Scientist: The target is bacterial single-stranded DNA-binding protein, which coats exposed DNA strands. Where does our 73-residue minibinder sit?

Colleague: Its two helices lie against the target's strands and its acidic tail, which has a hydrophobic tip. All structures and binding outcomes here are computed, not measured.

Scientist: The target sequence is: MRGLNKVMLIGHLGKDPEVPQLSNSTNKLAKFPLATSESYKDKSGQLITQTEWHNVVIWGNLADIASNYLKKGSHVYVEGKIRTRSYDKDGQKMWFTEIVADSFQMLDKKSDNEGGSNYDSEPQGQMSSQQSDVSNKNDDDDLPF

The starting binder is: GRERVRELYERILLAMVEIRDAAYGFAKYIIENSGDEELRREAREFVRAYHRAYVRNVVRVHEMYQRAMLEVQ

Modelled complex:
């Protein structure tokens, strides 16, 4: 029986994306930490803010887009899935969890008058890593599938 | 309370994703199978507009959720 594995995140990058060099692959990879926060008031009326950090990884051409356009503090919507991996460290099995992004959307507004980055161009973030190469030659290259 | 707000938030997000996927599937079928160029163009424009609206509405729902969570006990 097939299961469901879907993650939707809205948050801010904690660092610029890392682009590790893969020694025997032409596939591209970008990684970044993404912070999501939620606030509520407890019974005493005190504001409580909780922040969760997610390890986002992006493969392929979408990784290029992420590395070129995202930076520390960028506000994004990410869709993907949870993947838990293991590796050996000093004889011990270690576990860690990643969010493997299928798509993201930049949410920063370009109308802000204050310094910083200005996203003047229309947000053209990669919609899906599953876009067909055939779409590169016609009107299909910006479709979300 | 907070649990009810969270439950409603999760329900609407899941519903929005389902509707979006149905819209994408419908448009994708037309784009890939129709011999009518005008119909394919219409389907592409539909998907583009739908996707932009979907993302905007997800952000809006999320913002309303955050505000609602601050108001409840």
């Amino acid at each position: 029986m097939r299961g469901l594995n879907k993650v939707m995140l809205i948050g801010h990058l904690g660092k610029d994306p890392e682009v590790p060099q893969l020694s025997n692959s032409t596939n591209k990879l970008a990684k970044f930490p993404l912070a999501t926060s939620e606030s509520y008031k407890d019974k005493s009326g005190q504001l409580i803010t909780q922040t969760e950090w997610h390890n986002v990884v992006i493969w392929g051409n979408l990784a290029d887009i992420a590395s070129n356009y995202l930076k520390k503090g960028s506000h994004v919507y990410v869709e993907g899935k949870i993947r838990t991996r293991s590796y050996d460290k000093d004889g011990q099995k270690m576990w860690f969890t990643e969010i493997v992004a299928d798509s993201f959307q930049m949410l920063d507004k370009k109308s802000d008058n204050e310094g910083g980055s200005n996203y003047d161009s229309e947000p053209q973030g990669q919609m899906s890593s599953q876009q067909s190469d055939v779409s590169n030659k016609n009107d299909d290259d910006d479709l979300p599938f | 309370g907070r649990e009810r707000v969270r439950e409603l938030y999760e329900r609407i997000l899941l519903a929005m994703v389902e509707i979006r996927d149905a819209a994408y599937g419908f448009a994708k079928y037309i784009i890939e199978n129709s011999g009518d160029e005008e119909l394919r163009r219409e389907a592409r424009e539909f998907v583009r507009a739908y996707h932009r609206a979907y993302v905007r509405n997800v952000v809006r729902v999320h913002e309303m959720y955050q505000r609602a969570m601050l108001e409840v006990q």

How would binding shift if the binder took on Val17Phe and Leu70Trp?

Colleague: It would likely weaken. Binder Val17 rests on target Met8, and Leu70 on target Ser39 and Tyr40. The variant has no reliable pose; perhaps one or both rings are too bulky.

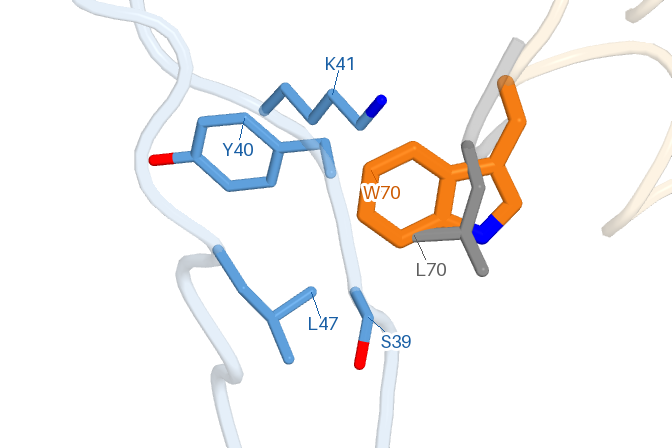
Leu70Trp is shown near target Ser39 and Tyr40, with the old side chain gray, the new one orange and target residues blue. Dashes in these pictures mark polar contacts in a single prediction; some don't hold up in repeat predictions, and the text doesn't count them.

Scientist: Would the starting design bind better or worse after Leu13Asp and Lys28Arg?

Colleague: Worse, the prediction says. Binder Leu13 grazes target Met8, while Lys28 lies against target Phe145. A charge beside methionine may be costly, but the new placement is uncertain.

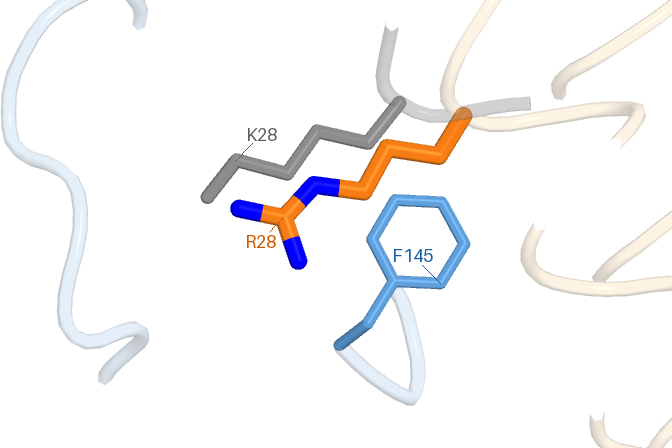
Lys28Arg is shown beside target Phe145.

Scientist: Is combining Tyr24Phe, His51Trp and Asn57Ala deleterious to binding?

Colleague: No, it is predicted to be advantageous, giving the best design so far. Binder His51 touches only target Pro144; tryptophan also reaches target Tyr77, Ser103 and Gln126 and hydrogen-bonds to Gln105. Binder Phe24 still meets target Pro144 and Phe145, and position 57 makes no lasting contact. The broader ring plausibly helps, though no mutation is isolated.

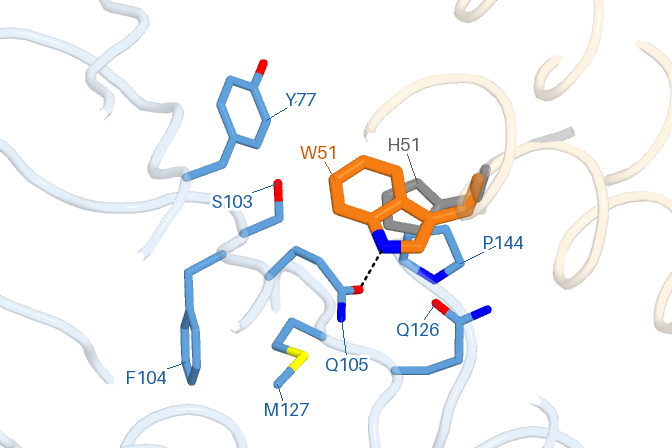
His51Trp is shown among target Tyr77, Ser103, Gln105 and Pro144.

Scientist: Would adding Glu10Gln and Met64Ala hurt how it sticks?

Colleague: No, they are expected to help, and both carry forward. Neither position steadily touches the target, before or after. Binder Tyr65 regains packing against target Glu38, but the contacts offer no direct explanation.

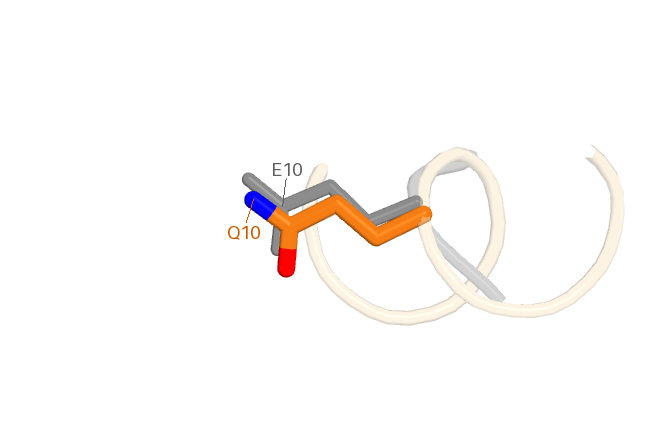
Glu10Gln is shown on the binder.

Scientist: Does the Tyr54Lys, Gln73Asn variant hold on more tightly?

Colleague: Seemingly not; its predicted grip loosens greatly. Binder Tyr54 packs against and hydrogen-bonds to target Tyr77. Lysine trades that for a salt bridge to target Glu79, beside the like-charged Lys6. Binder position 73 loses only glancing contacts, so the missing ring is the likelier cause.

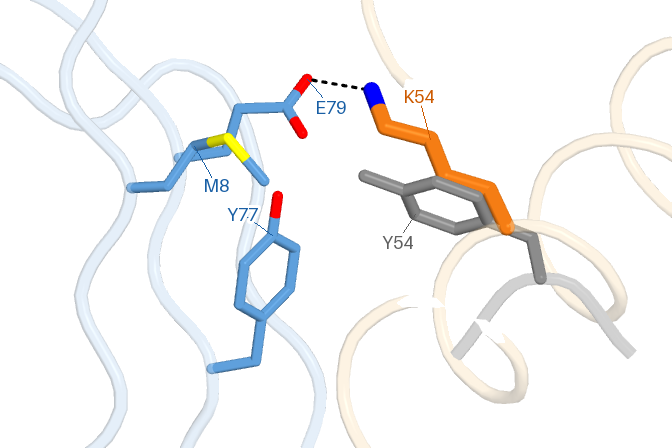
Tyr54Lys is shown with target Met8, Tyr77 and Glu79.

Scientist: How would binding shift with Arg48Met and Met69Gln?

Colleague: It is predicted to stay similar, so neither is kept. Binder Met48 loses arginine's salt bridge to target Asp142 and hydrogen bond to the Asp139 backbone, but still lies against Asp142 and Leu143 and adds Gln126. Packing may compensate. Binder position 69 remains peripheral.

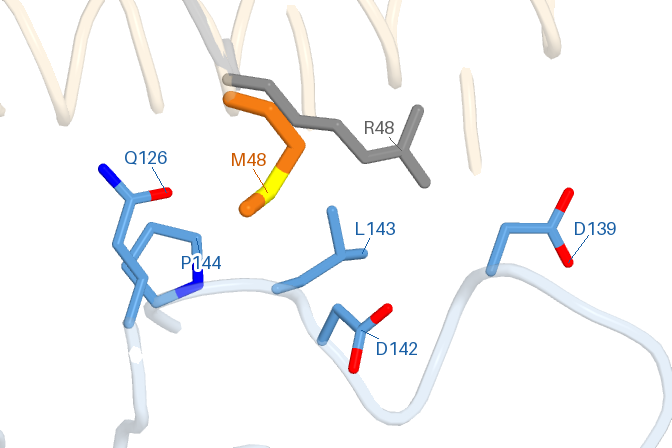
Arg48Met is shown near target Asp139, Asp142 and Leu143.

Scientist: Would it bind better or worse after Leu13Phe and His62Glu?

Colleague: Much worse, by prediction. Binder positions 13 and 62 still touch target Met8 and Ile10, respectively, but binder Val58 loses target Met8 and Trp51 loses target Ser103. Phenylalanine may crowd its neighbours, or glutamate may suit this hydrophobic patch poorly.

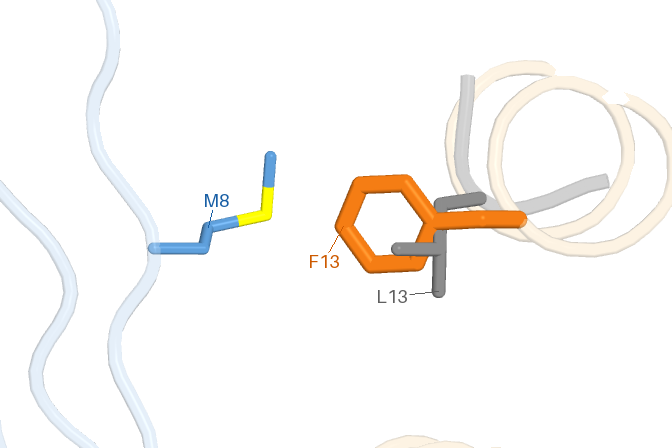
Leu13Phe is shown beside target Met8.

Scientist: Is Trp51His with Tyr54Phe deleterious?

Colleague: Yes, predicted binding weakens. Binder His51 retains only target Pro144, while Phe54 leaves target Tyr77 for Met8. Both positions lose Tyr77, so this round cannot separate their effects.

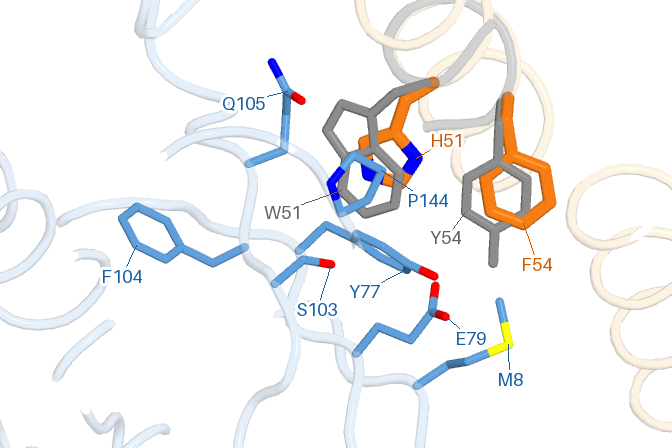
Trp51His and Tyr54Phe are shown with target Met8, Tyr77, Gln105 and Pro144.

Scientist: Would Val47Asp and Trp51Tyr hurt binding?

Colleague: Yes, they are predicted to hurt badly. Binder Val47 nestles against target Leu143, Pro144 and Phe145, where a carboxylate seems ill-suited, and tyrosine may not match tryptophan's reach. No dependable pose emerges to check either idea.

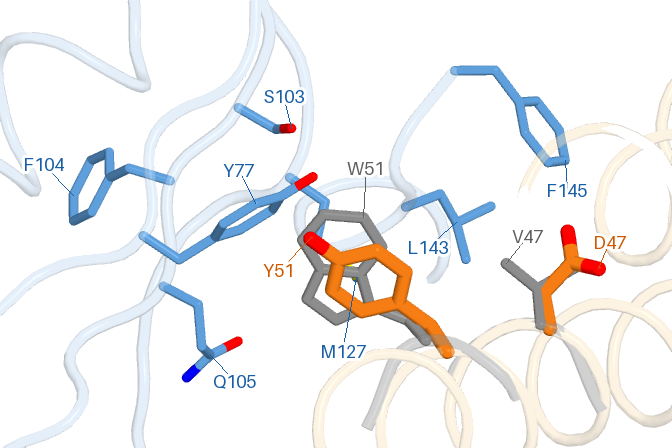
Trp51Tyr and Val47Asp are overlaid on the earlier pose, near target Tyr77, Gln105, Leu143 and Phe145.

Scientist: Does the Arg20Asp, Arg44Glu, Leu70Thr variant hold on more tightly?

Colleague: No, its computed grip is far looser. Binder Arg20 and Arg44 form salt bridges with target Glu79 and Asp140, so reversing their charges probably brings repulsion. Threonine also offers target Tyr40 less hydrophobic surface. The variant's placement is unresolved.

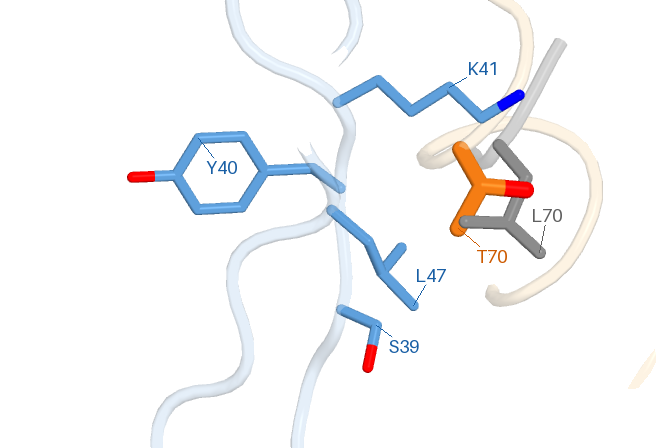
Leu70Thr is shown near target Ser39 and Tyr40.

Scientist: How would binding shift with Trp51His and Met69Lys?

Colleague: It is expected to weaken sharply. Binder Met69 only brushes target Glu38 and Ser39, whereas Trp51 spans the target's strands and tail. Losing tryptophan seems the larger cost, though there is no trustworthy pose.

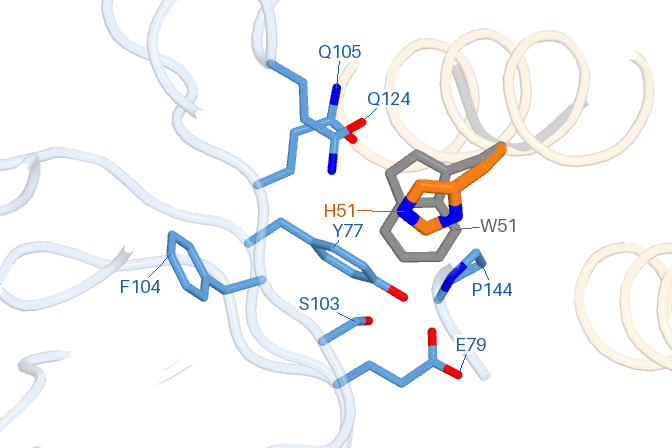
Trp51His is shown among target Tyr77, Gln105 and Pro144.

Scientist: Better or worse after Trp51Ile and Arg52Lys?

Colleague: Far worse, in the prediction. Binder Ile51 keeps only target Pro144. Binder Lys52 gains a salt bridge to target Glu122, apparently too little to replace the ring's packing and hydrogen bond.

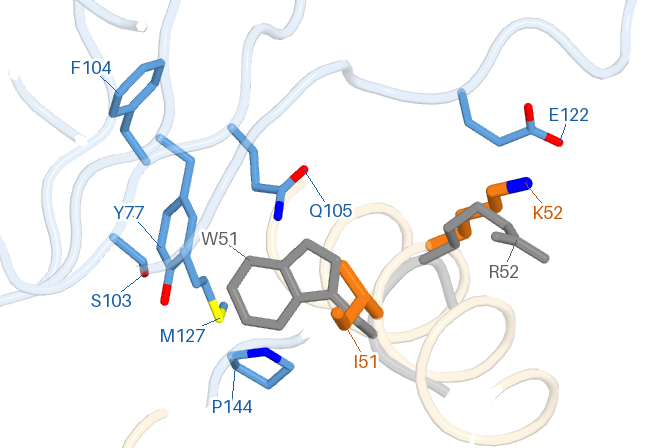
Trp51Ile and Arg52Lys are shown with target Tyr77, Gln105, Glu122 and Pro144.

Scientist: Is Arg48Asp with Trp51Met deleterious?

Colleague: Yes, severely so for modelled binding. Binder Asp48 loses arginine's hold on target Asp139, Asp142 and Leu143, plausibly repelled by the acidic tail. Binder Met51 merely skims target Ser103 and Gln105.

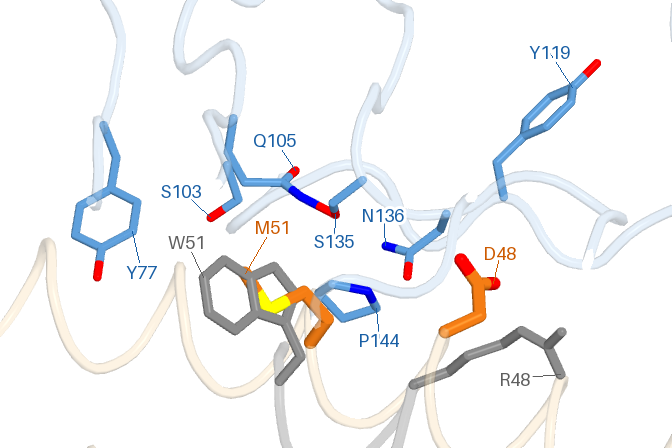
Trp51Met and Arg48Asp are shown with target Tyr77, Ser103, Gln105 and Pro144.

Scientist: Would Ala22Arg and Glu42Arg hurt how it sticks?

Colleague: No, they are actually predicted to help, and both join the best design so far. Neither position has a lasting target contact, before or after. Added positive charge might attract the acidic tail from a distance.

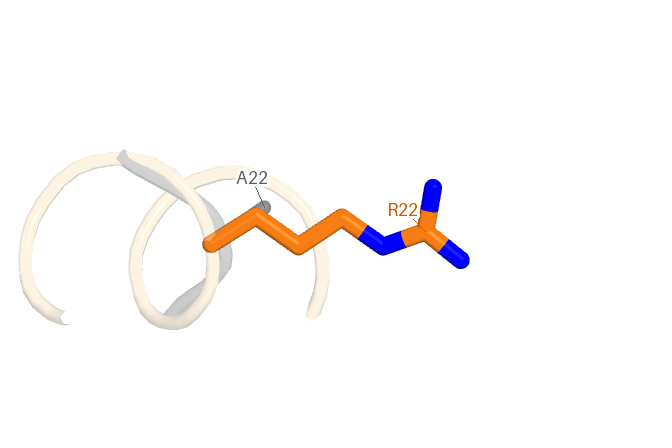
Ala22Arg is shown on the binder.

Scientist: Does the Ala23Pro, Tyr54Phe variant hold on more tightly?

Colleague: Seemingly yes, as modelled, and both are kept. Binder Phe54 stays against target Tyr77 but gives up hydrogen bonds to Tyr77 and Glu79, suggesting the hydroxyl is dispensable. Binder position 23 makes no steady contact, and proline usually strains helices, so the gain has no clear explanation.

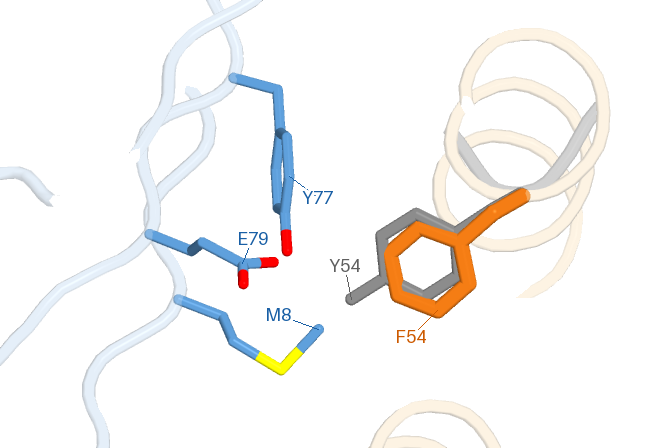
Tyr54Phe is shown with target Met8, Tyr77 and Glu79.

Scientist: How would binding shift with Glu45Asp and Trp51Leu?

Colleague: Predicted binding falls steeply. Binder Leu51 only grazes target Gln105, and the pose moves, parting binder Phe24 from target Pro144 and binder Lys28 from target Phe145. Binder position 45 has no stable contact either way, pointing to the lost tryptophan.

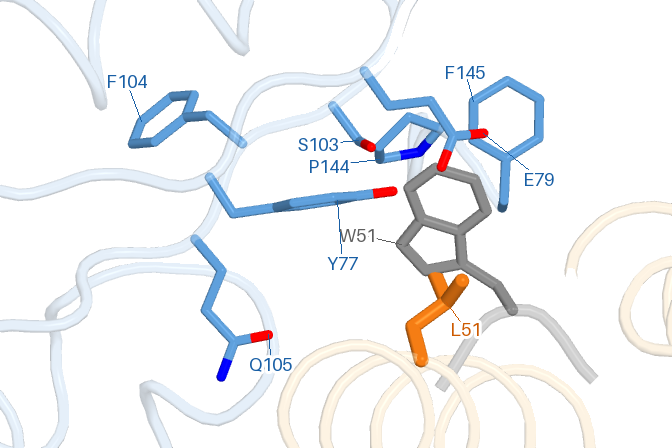
Trp51Leu is shown among target Tyr77, Gln105 and Pro144.

Scientist: Would it bind better or worse after Gly25Pro, Arg60Leu and Leu70Ala?

Colleague: Much worse, as computed. Binder Ala70 scarcely reaches target Ser39 and Tyr40, where leucine sits firmly. The other two positions lack steady contacts, though Pro25 could distort the binder's first helix.

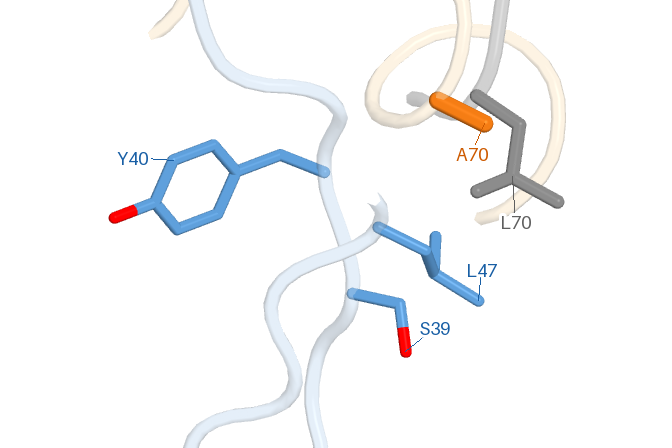
Leu70Ala is shown near target Ser39, Tyr40 and Leu47.

Scientist: Is Lys28Ser with Phe54Ser deleterious?

Colleague: Yes, a large loss is predicted. Binder position 28 loses target Phe145, and position 54 loses target Tyr77, presumably because serine is too short. The binder shifts, and its Phe24 also leaves the tail.

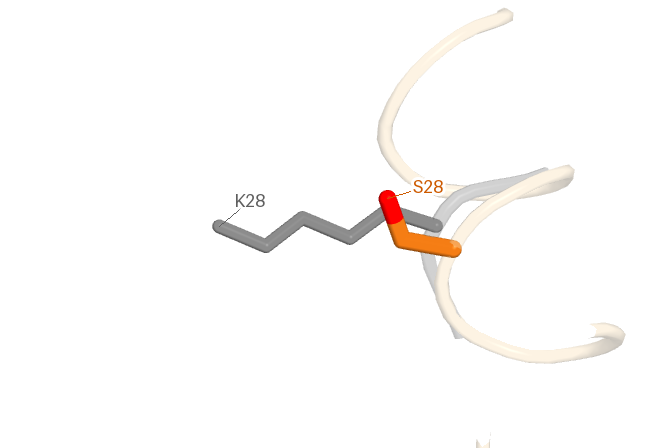
Lys28Ser is shown with the old binder overlaid on the new pose.

Scientist: Would Val17Ile and Trp51His hurt binding?

Colleague: Yes, they are expected to hurt greatly. Binder Ile17 keeps target Met8 but loses Lys6. Binder His51 again holds only target Pro144, and Phe54 loses target Tyr77, suggesting tryptophan also supports neighbouring packing.

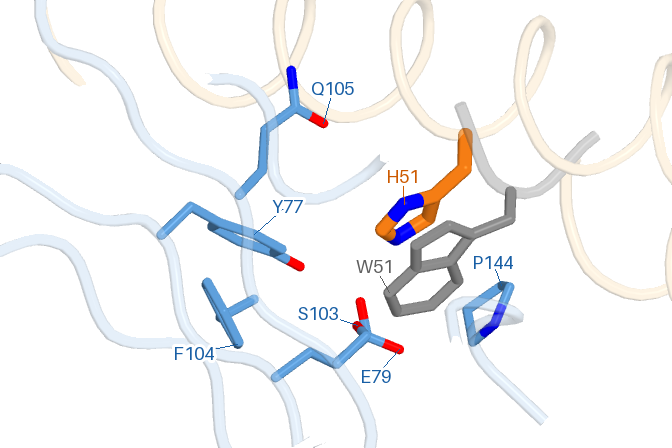
Trp51His is shown with target Tyr77, Ser103, Gln105 and Pro144.

Scientist: Which design comes out best overall?

Colleague: The one from round fifteen, with a confidently modelled interface and far better predicted binding than the start. It carries Glu10Gln, Ala22Arg, Ala23Pro, Tyr24Phe, Glu42Arg, His51Trp, Tyr54Phe, Asn57Ala and Met64Ala.

Its sequence is: GRERVRELYQRILLAMVEIRDRPFGFAKYIIENSGDEELRRRAREFVRAYWRAFVRAVVRVHEAYQRAMLEVQ

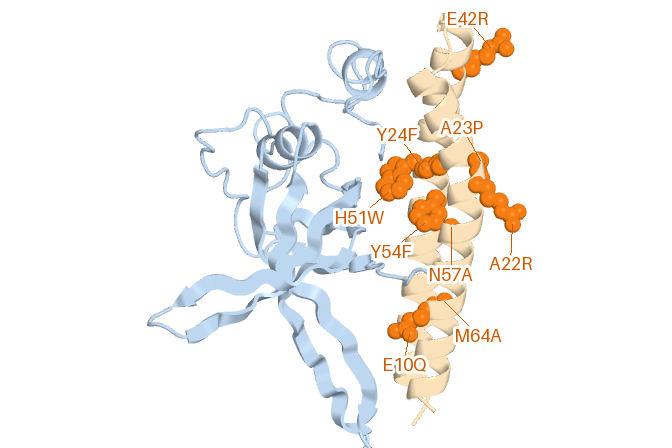
The final complex shows the target in pale blue and the binder in pale orange, with changed side chains as orange spheres.

Scientist: What does this target want from a binder?

Colleague: The predictions favor gripping its strands and tail together. Binder Trp51 does this, linking target Tyr77, Ser103 and Gln105 with Pro144; every variant replacing it fares worse. Beside it, they favor an aromatic ring at binder position 54 against target Tyr77.

Along the tail, binder Phe24, Lys28 and Val47 supply nonpolar surface for the tip, while Arg44 and Arg48 meet its acids, though methionine seems tolerable at 48. On the strands, the favored binder keeps Arg20 by target Glu79, modest hydrophobic side chains at 13 and 17 by target Met8, His62 by target Ile10, and Leu70 by target Tyr40.

The mutations come in groups, so individual preferences are inferences. Still, the predictions argue against shrinking the central rings, adding bulk near target Met8, or placing acids against the target's acidic or hydrophobic patches.